The surface we followed belongs to a LexA family transcriptional regulator from Gloeobacterales. It combines exposed hydrophobic side chains on strands with loops offering charges and backbone groups. A 63-residue minibinder covered it with two helices, two strands and connecting loops.

The target sequence: MKEREATVVAVSTIAHGQGHAFPLFGARPAAGFPSPADNFLEDEVALDDLVEHPAATFLVRVSGLSMAPTVWDRDLLLVDRALEPKDGDVLVVALGGELVVKRLQLALGCAQLVSDNSAYPAVKLDDGAEAVCWGVAIYAIRPLR

The starting binder: LKKRVKIEWLDPNGKPIETSEEYLRLFKEAREEWERKNGPMTDKQLFEFISSYPGSTIYVEDQ

Structure prediction before any mutation:
């Protein structure tokens, strides 16, 4: 099997007004004795609540393993195009005619796009290269079945 | 000379946009105008539209 850069292979919008709220069961370890867990419901959460900028946020499907273990083949990413990239963010960037997934590393006077899979080399921006950031990935949604 | 990393929001013509809020407004307006003229985007049209409307650009420049 040939390994490939983690690339975007599909894009979709987020449906509005159709989101279901799901119970969120939170059990932070309490100081002292644990209590029975019959009522750990913190609140209900709609997936839309995770989105700060609905008009600029999209689902993308990823193919490839260069961002493993953070992003796996067939993951969906929730990508916000209105967020400013920051050090450590996972980005969708345009490189070589493809949209690829990389982690941004910023240092004094330097920028790199790294793959979380150490088998893949970093891309430095130090020689006048530009990276067009398609968006900032804020969640990965992994099919487990 | 000392290098610095810049991150800028650019419109499709490469003109700087000052804030992420202004970028969001312009992107939303461009998307709404497209759909007003053409109807709802298919997923393929959406991908092409998003890809043709750049977000932010990361680069290193000499000061």
């Amino acid at each position: 099997m040939k390994e490939r850069e983690a690339t975007v292979v599909a894009v979709s919008t987020i449906a509005h007004g159709q989101g279901h709220a799901f119970p969120l069961f939170g059990a932070r370890p309490a100081a002292g004795f644990p209590s029975p867990a019959d009522n750990f419901l913190e609140d209900e959460v709609a997936l839309d609540d995770l989105v700060e900028h609905p008009a600029a946020t999209f689902l993308v499907r990823v193919s490839g393993l260069s961002m493993a273990p953070t992003v796996w083949d067939r993951d969906l990413l929730l990508v916000d195009r209105a967020l400013e990239p920051k050090d450590g963010d996972v980005l969708v960037v345009a490189l070589g005619g493809e949209l690829v997934v990389k982690r941004l590393q910023l240092a004094l006077g330097c920028a790199q796009l790294v793959s979380d899979n150490s088998a893949y080399p970093a891309v430095k921006l130090d020689d006048g290269a530009e990276a067009v950031c398609w968006g900032v990935a804020i969640y990965a949604i992994r099919p487990l079945r | 000379l000392k290098k610095r990393v810049k991150i800028e929001w650019l419109d499709p013509n490469g003109k700087p946009i000052e804030t992420s809020e202004e970028y969001l407004r312009l992107f939303k307006e461009a998307r709404e105008e497209w759909e007003r003229k053409n109807g709802p985007m298919t997923d393929k049209q959406l991908f092409e539209f998003i890809s043709s409307y750049p977000g932010s650009t990361i680069y290193v420049e000499d000061q």

Every structure and outcome here was computed, not measured. Each candidate was built on, and compared with, the best design so far, which we'll call the baseline.

## Candidate 1: L24D

With L24D in place, the binder was predicted to bind much better. In its first helix, Leu24 had rested against the target's His53, Ala56 and Ala82. Aspartate kept the His53 contact and hydrogen-bonded to the backbone of Ala55 and Ala56, suggesting that this loop suited a compact acceptor. The binder's Ser20 also engaged the target's His53 and Ala82. This became the baseline.

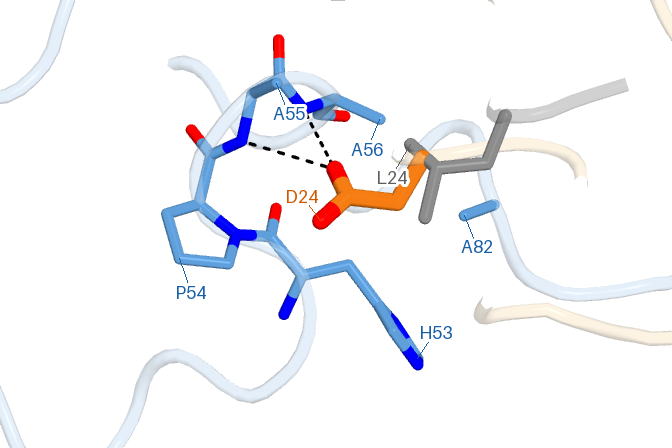
L24D beside target His53, Ala55, Ala56 and Ala82, with the old side chain gray, the new one orange and target residues blue. These views use one predicted model apiece and draw its polar contacts as dashes; the discussion ignores those that don't recur across predictions.

## Candidate 2: V5Q and S56F

We come to V5Q with S56F, and the predicted outcome was a decline. In the binder's first strand, Gln5 traded valine's packing on target Gly109, Cys110 and Ala111 for a Leu106 contact and hydrogen bonds to the target backbone. In a binder loop, Phe56 added target Leu83 and Glu84 to serine's Pro85 contact. Neither substitution could be blamed individually, and the pair was dropped.

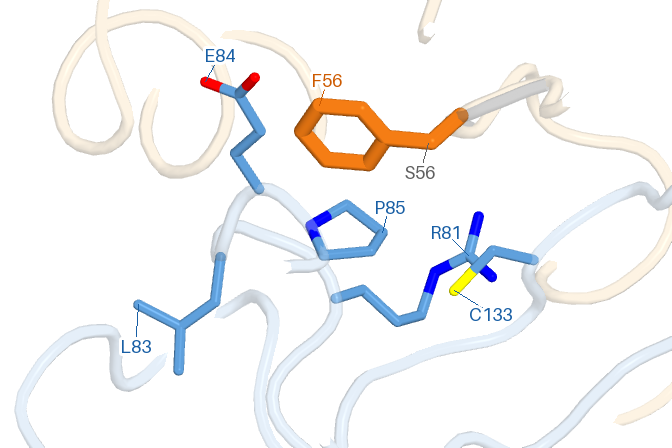
S56F near target Leu83, Glu84, Pro85 and Cys133.

## Candidate 3: Y23A

Against the baseline, Y23A lost on predicted binding. From the binder's first helix, Tyr23 had touched target Ala56, Arg81 and Ala82 while hydrogen-bonding to Arg81. Alanine reached only Ala82, so the ring and its hydroxyl were probably missed. Tyrosine stayed.

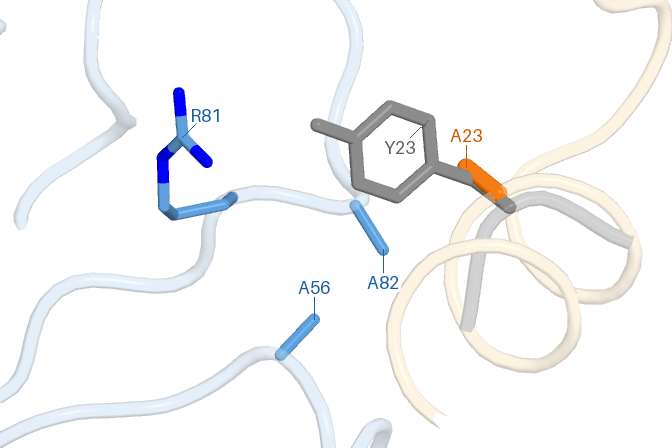
Y23A with target Ala56, Arg81 and Ala82.

## Candidate 4: F27L

Predicted affinity for F27L stayed about the same. One turn along that helix, leucine preserved phenylalanine's contact with target Phe58 and touched Ala56 instead of Ala55. Hydrophobic bulk apparently sufficed without a ring. The baseline kept Phe27.

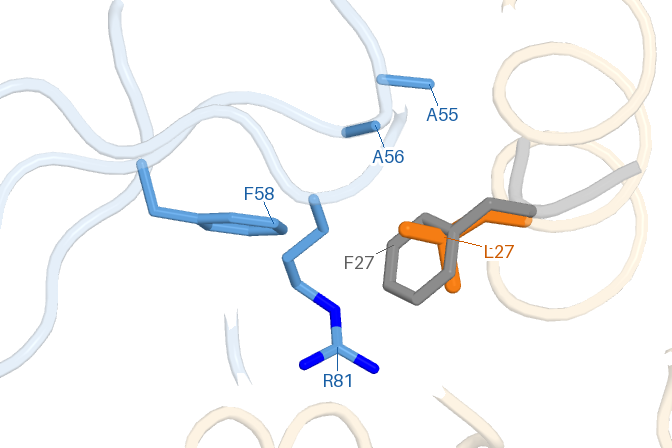
F27L facing target Ala55, Ala56 and Phe58.

## Candidate 5: D24N

With D24N, the modelled interaction suffered badly. Asparagine lost the binder's hydrogen bonds to the backbone of target Ala55 and Ala56, along with the His53 contact, and touched only Ala82. It is nearly aspartate's shape, but neutral, with a donor replacing one acceptor oxygen. Together with the leucine result, that pointed to the carboxylate itself, and Asp24 remained.

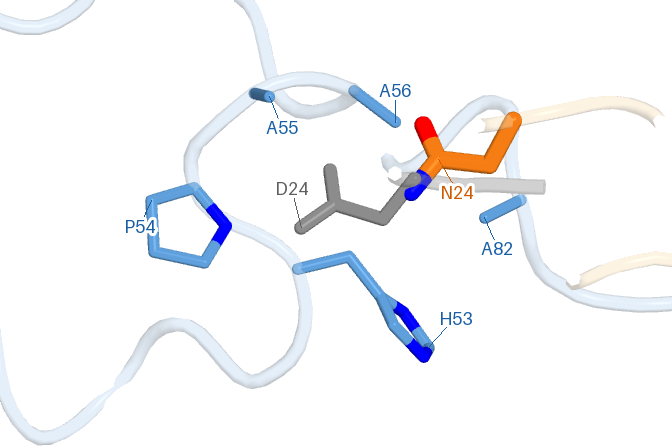
D24N beside target His53, Ala55, Ala56 and Ala82.

## Candidate 6: E21N and I58E

E21N together with I58E meant a severe predicted impairment. No reliable bound arrangement emerged, so we had no new contacts to read. The binder's helical Glu21 had only grazed target His53, whereas Ile58, in its second strand, had nestled against target Pro85, Leu104 and Leu125. A charge in that hydrophobic patch was the likelier culprit, though it was never tested alone. Both were discarded.

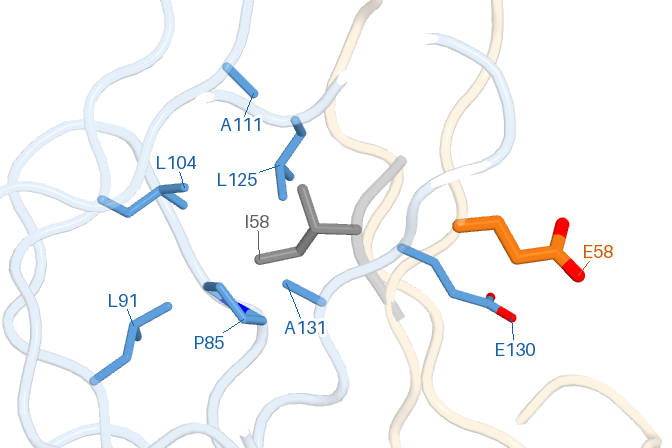
I58E, laid onto the earlier design's pose, near target Pro85, Leu104, Leu125 and Ala131.

## Candidate 7: F47G

Carrying F47G, the binder was predicted to bind less well. Phe47, in its second helix, had covered target Val11 and Leu99, and glycine made no lasting contact. Removing the ring presumably exposed that patch, and glycine can also loosen a helix. Phenylalanine stayed.

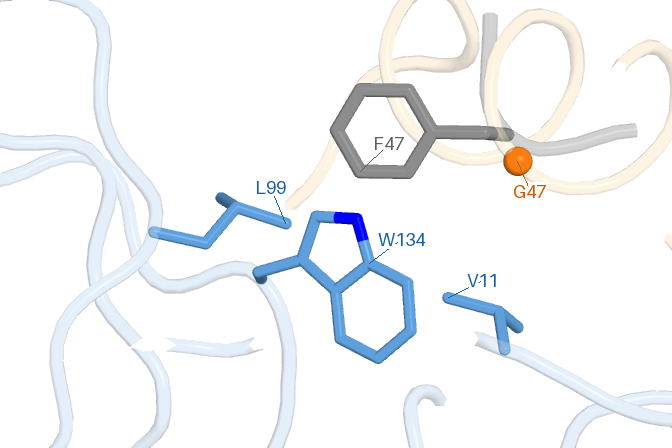
F47G opposite target Val11, Leu99 and Trp134.

## Candidate 8: R31K

For R31K, the computed outcome was essentially no change. Arg31, in the binder's first helix, had merely brushed target Thr13 and Phe58, and lysine found no consistent partner. There was apparently little to lose, and the baseline stood.

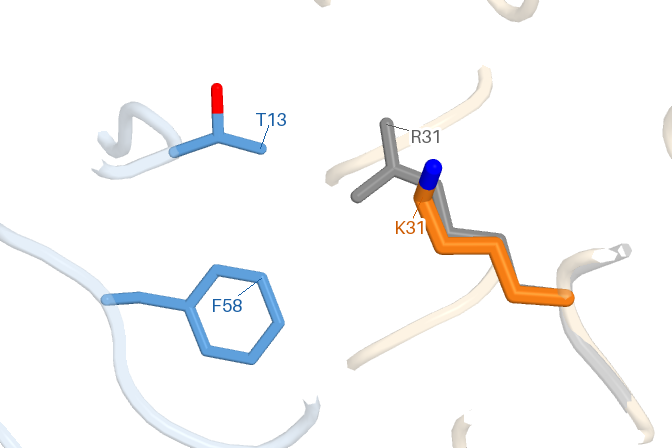
R31K near target Thr13 and Phe58.

## Candidate 9: K3H

K3H fell behind the baseline on modelled binding. In the binder's first strand, Lys3 had lain against target Gly109 and formed a salt bridge with Asp127. Histidine, shorter and mostly neutral, scarcely reached either. Losing the charge pair may have outweighed new backbone hydrogen bonds from the binder's Val60. Lysine stayed.

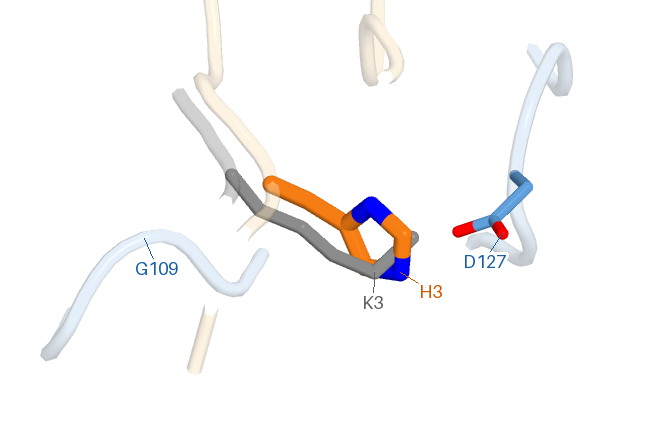
K3H with target Gly109 and Asp127.

## Candidate 10: I50E

Predicted affinity for I50E went sharply down. From the binder's second helix, Ile50 had packed against target Phe58, Arg81 and Trp134. Glutamate gained a salt bridge to Arg81 but lost Trp134, as did the binder's neighbouring Ser51. The charge pair apparently could not repay the cost of putting a carboxylate among aromatic rings. We kept isoleucine.

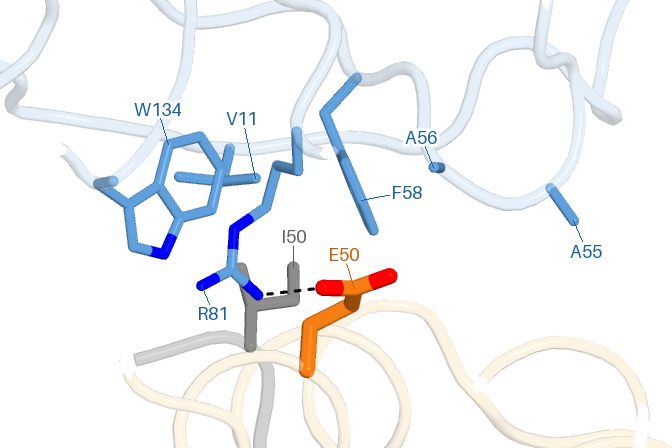
I50E among target Phe58, Arg81 and Trp134.

## Candidate 11: G55D

Under G55D, the modelled interaction suffered. Gly55, in the loop before the binder's second strand, had hardly touched target Cys133. Aspartate contacted Val132 and Cys133 and formed a salt bridge with Arg81, so the contacts alone did not explain the decline. Stripping water from its charge may have been costly. The baseline was unchanged.

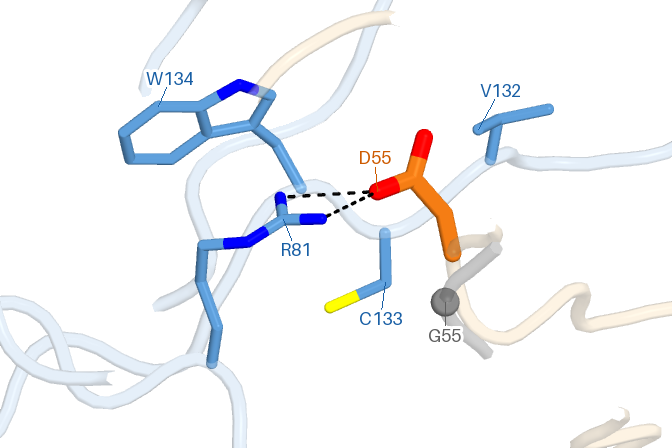
G55D beside target Arg81, Val132 and Cys133.

## Candidate 12: S20T

S20T was a predicted impairment, and a large one. The binder's Ser20, in the first helix, had touched target His53 and Ala82 and hydrogen-bonded to the Ala82 backbone. Threonine retained only the Ala82 packing, and the binder's Asp24 lost its hold on target Ala55. One extra methyl group seemed to crowd a closely fitted network. Serine stayed.

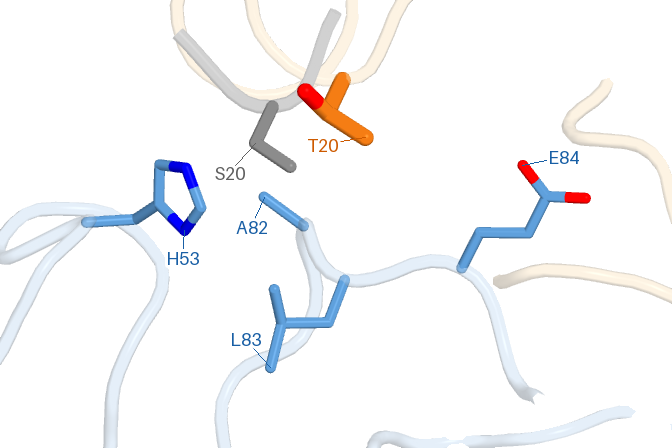
S20T near target His53 and Ala82.

## Candidate 13: W9R and S56F

With W9R and S56F in place, the binder was predicted to bind better. In one binder loop, Arg9 replaced tryptophan's packing on target Ala82 and Glu84 with hydrogen bonds to the backbone of Arg81 and Ala82, fitting arginine's role as a donor to carbonyls. Phe56 again spread over target Leu83, Glu84 and Pro85, keeping its backbone pairing with Cys133. Since S56F had now appeared in both a losing and a winning pair, but never alone, we could not divide the credit. Both entered the baseline.

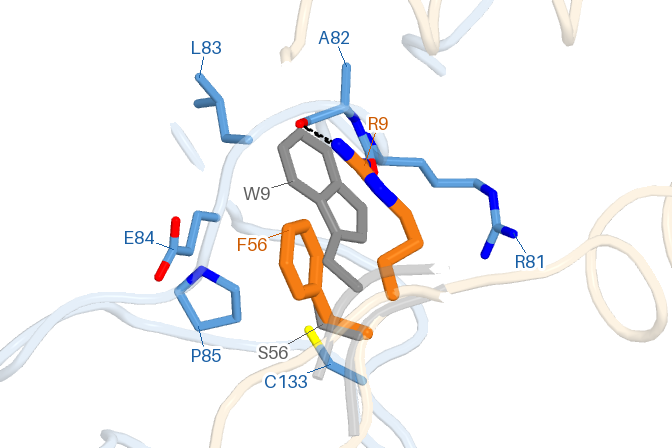
W9R and S56F along target Arg81, Ala82, Leu83, Glu84 and Pro85.

## Candidate 14: Y59R

The predicted outcome for Y59R was little or no change. In the binder's second strand, both side chains simply leaned on target Glu130. Opposite charges produced no salt bridge, perhaps because the site was open to water. Tyrosine remained.

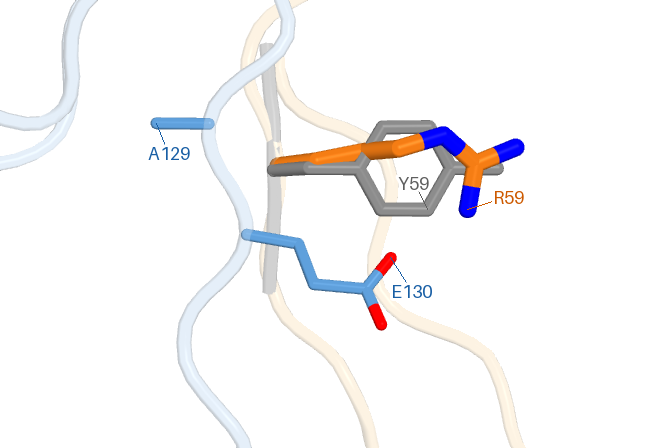
Y59R beside target Ala129 and Glu130.

## Candidate 15: K3R

Against the baseline, K3R roughly tied on predicted binding. In this comparison the binder's Lys3 touched target Gly109, while arginine formed a salt bridge with Asp127, as lysine had earlier. Set beside histidine, this suggested that either long, positive side chain would serve. The baseline kept lysine.

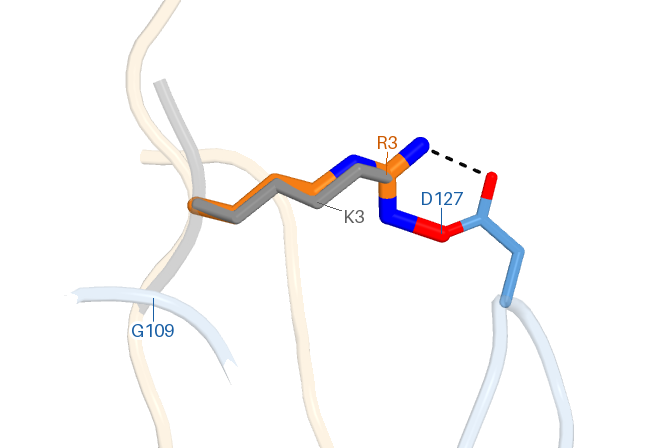
K3R with target Gly109 and Asp127.

## Candidate 16: G55S

Predicted affinity for G55S went up. Glycine in this binder loop had only skimmed target Arg81 and Cys133. Serine hydrogen-bonded to Arg81, although the binder's Tyr53 lost its backbone bond to that residue. Aspartate had also reached Arg81, on an earlier baseline, so a small, neutral partner seemed to fit better than a charged one. Serine was kept.

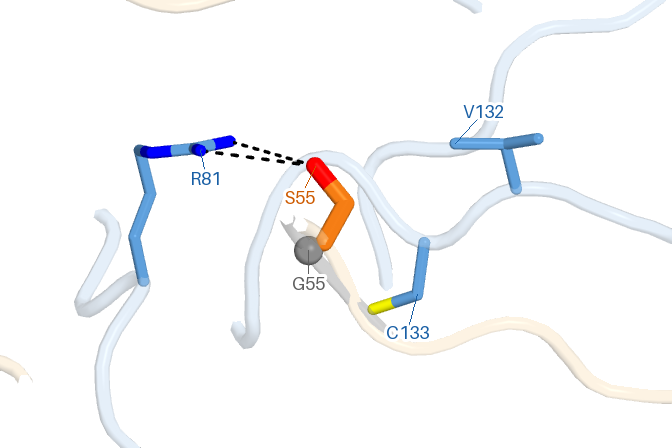
G55S beside target Arg81, Val132 and Cys133.

## What this target wants

The best design overall carried W9R, L24D, G55S and S56F. It had a confidently modelled interface and was predicted to bind far better than the starting binder.

Its sequence: LKKRVKIERLDPNGKPIETSEEYDRLFKEAREEWERKNGPMTDKQLFEFISSYPSFTIYVEDQ

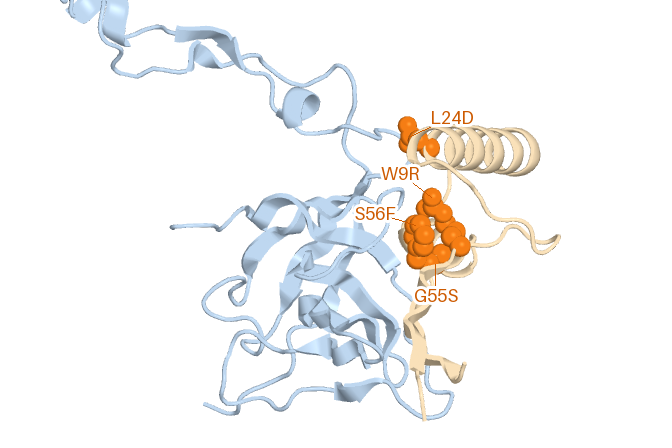
The whole final complex, with the target pale blue, the binder pale orange and side chains that differ from the start as orange spheres.

Along the target's loops, the predictions favored precise polar fits: binder Asp24 against the backbone of Ala55 and Ala56, a small Ser20 by His53 and Ala82, and Tyr23 and Ser55 bonding to Arg81. Binder Arg9 and Phe56 were favored as a pair along the target's Arg81 to Pro85 stretch.

On the hydrophobic patches, they favored nonpolar bulk: binder Ile50 against Phe58 and Trp134, Phe47 over Val11 and Leu99, and phenylalanine or leucine at position 27. Less certainly, they favored binder Ile58 against Pro85, Leu104 and Leu125. Binder position 3 did best with lysine or arginine near target Asp127, while positions 31 and 59 tolerated the substitutions tried.

Finally, the predictions argued against stripping the large side chains from binder positions 23 and 47, branching position 20, or neutralizing position 24. They also discouraged acids at positions 50 and 55, where even a new salt bridge to the target's Arg81 came with weaker predicted binding.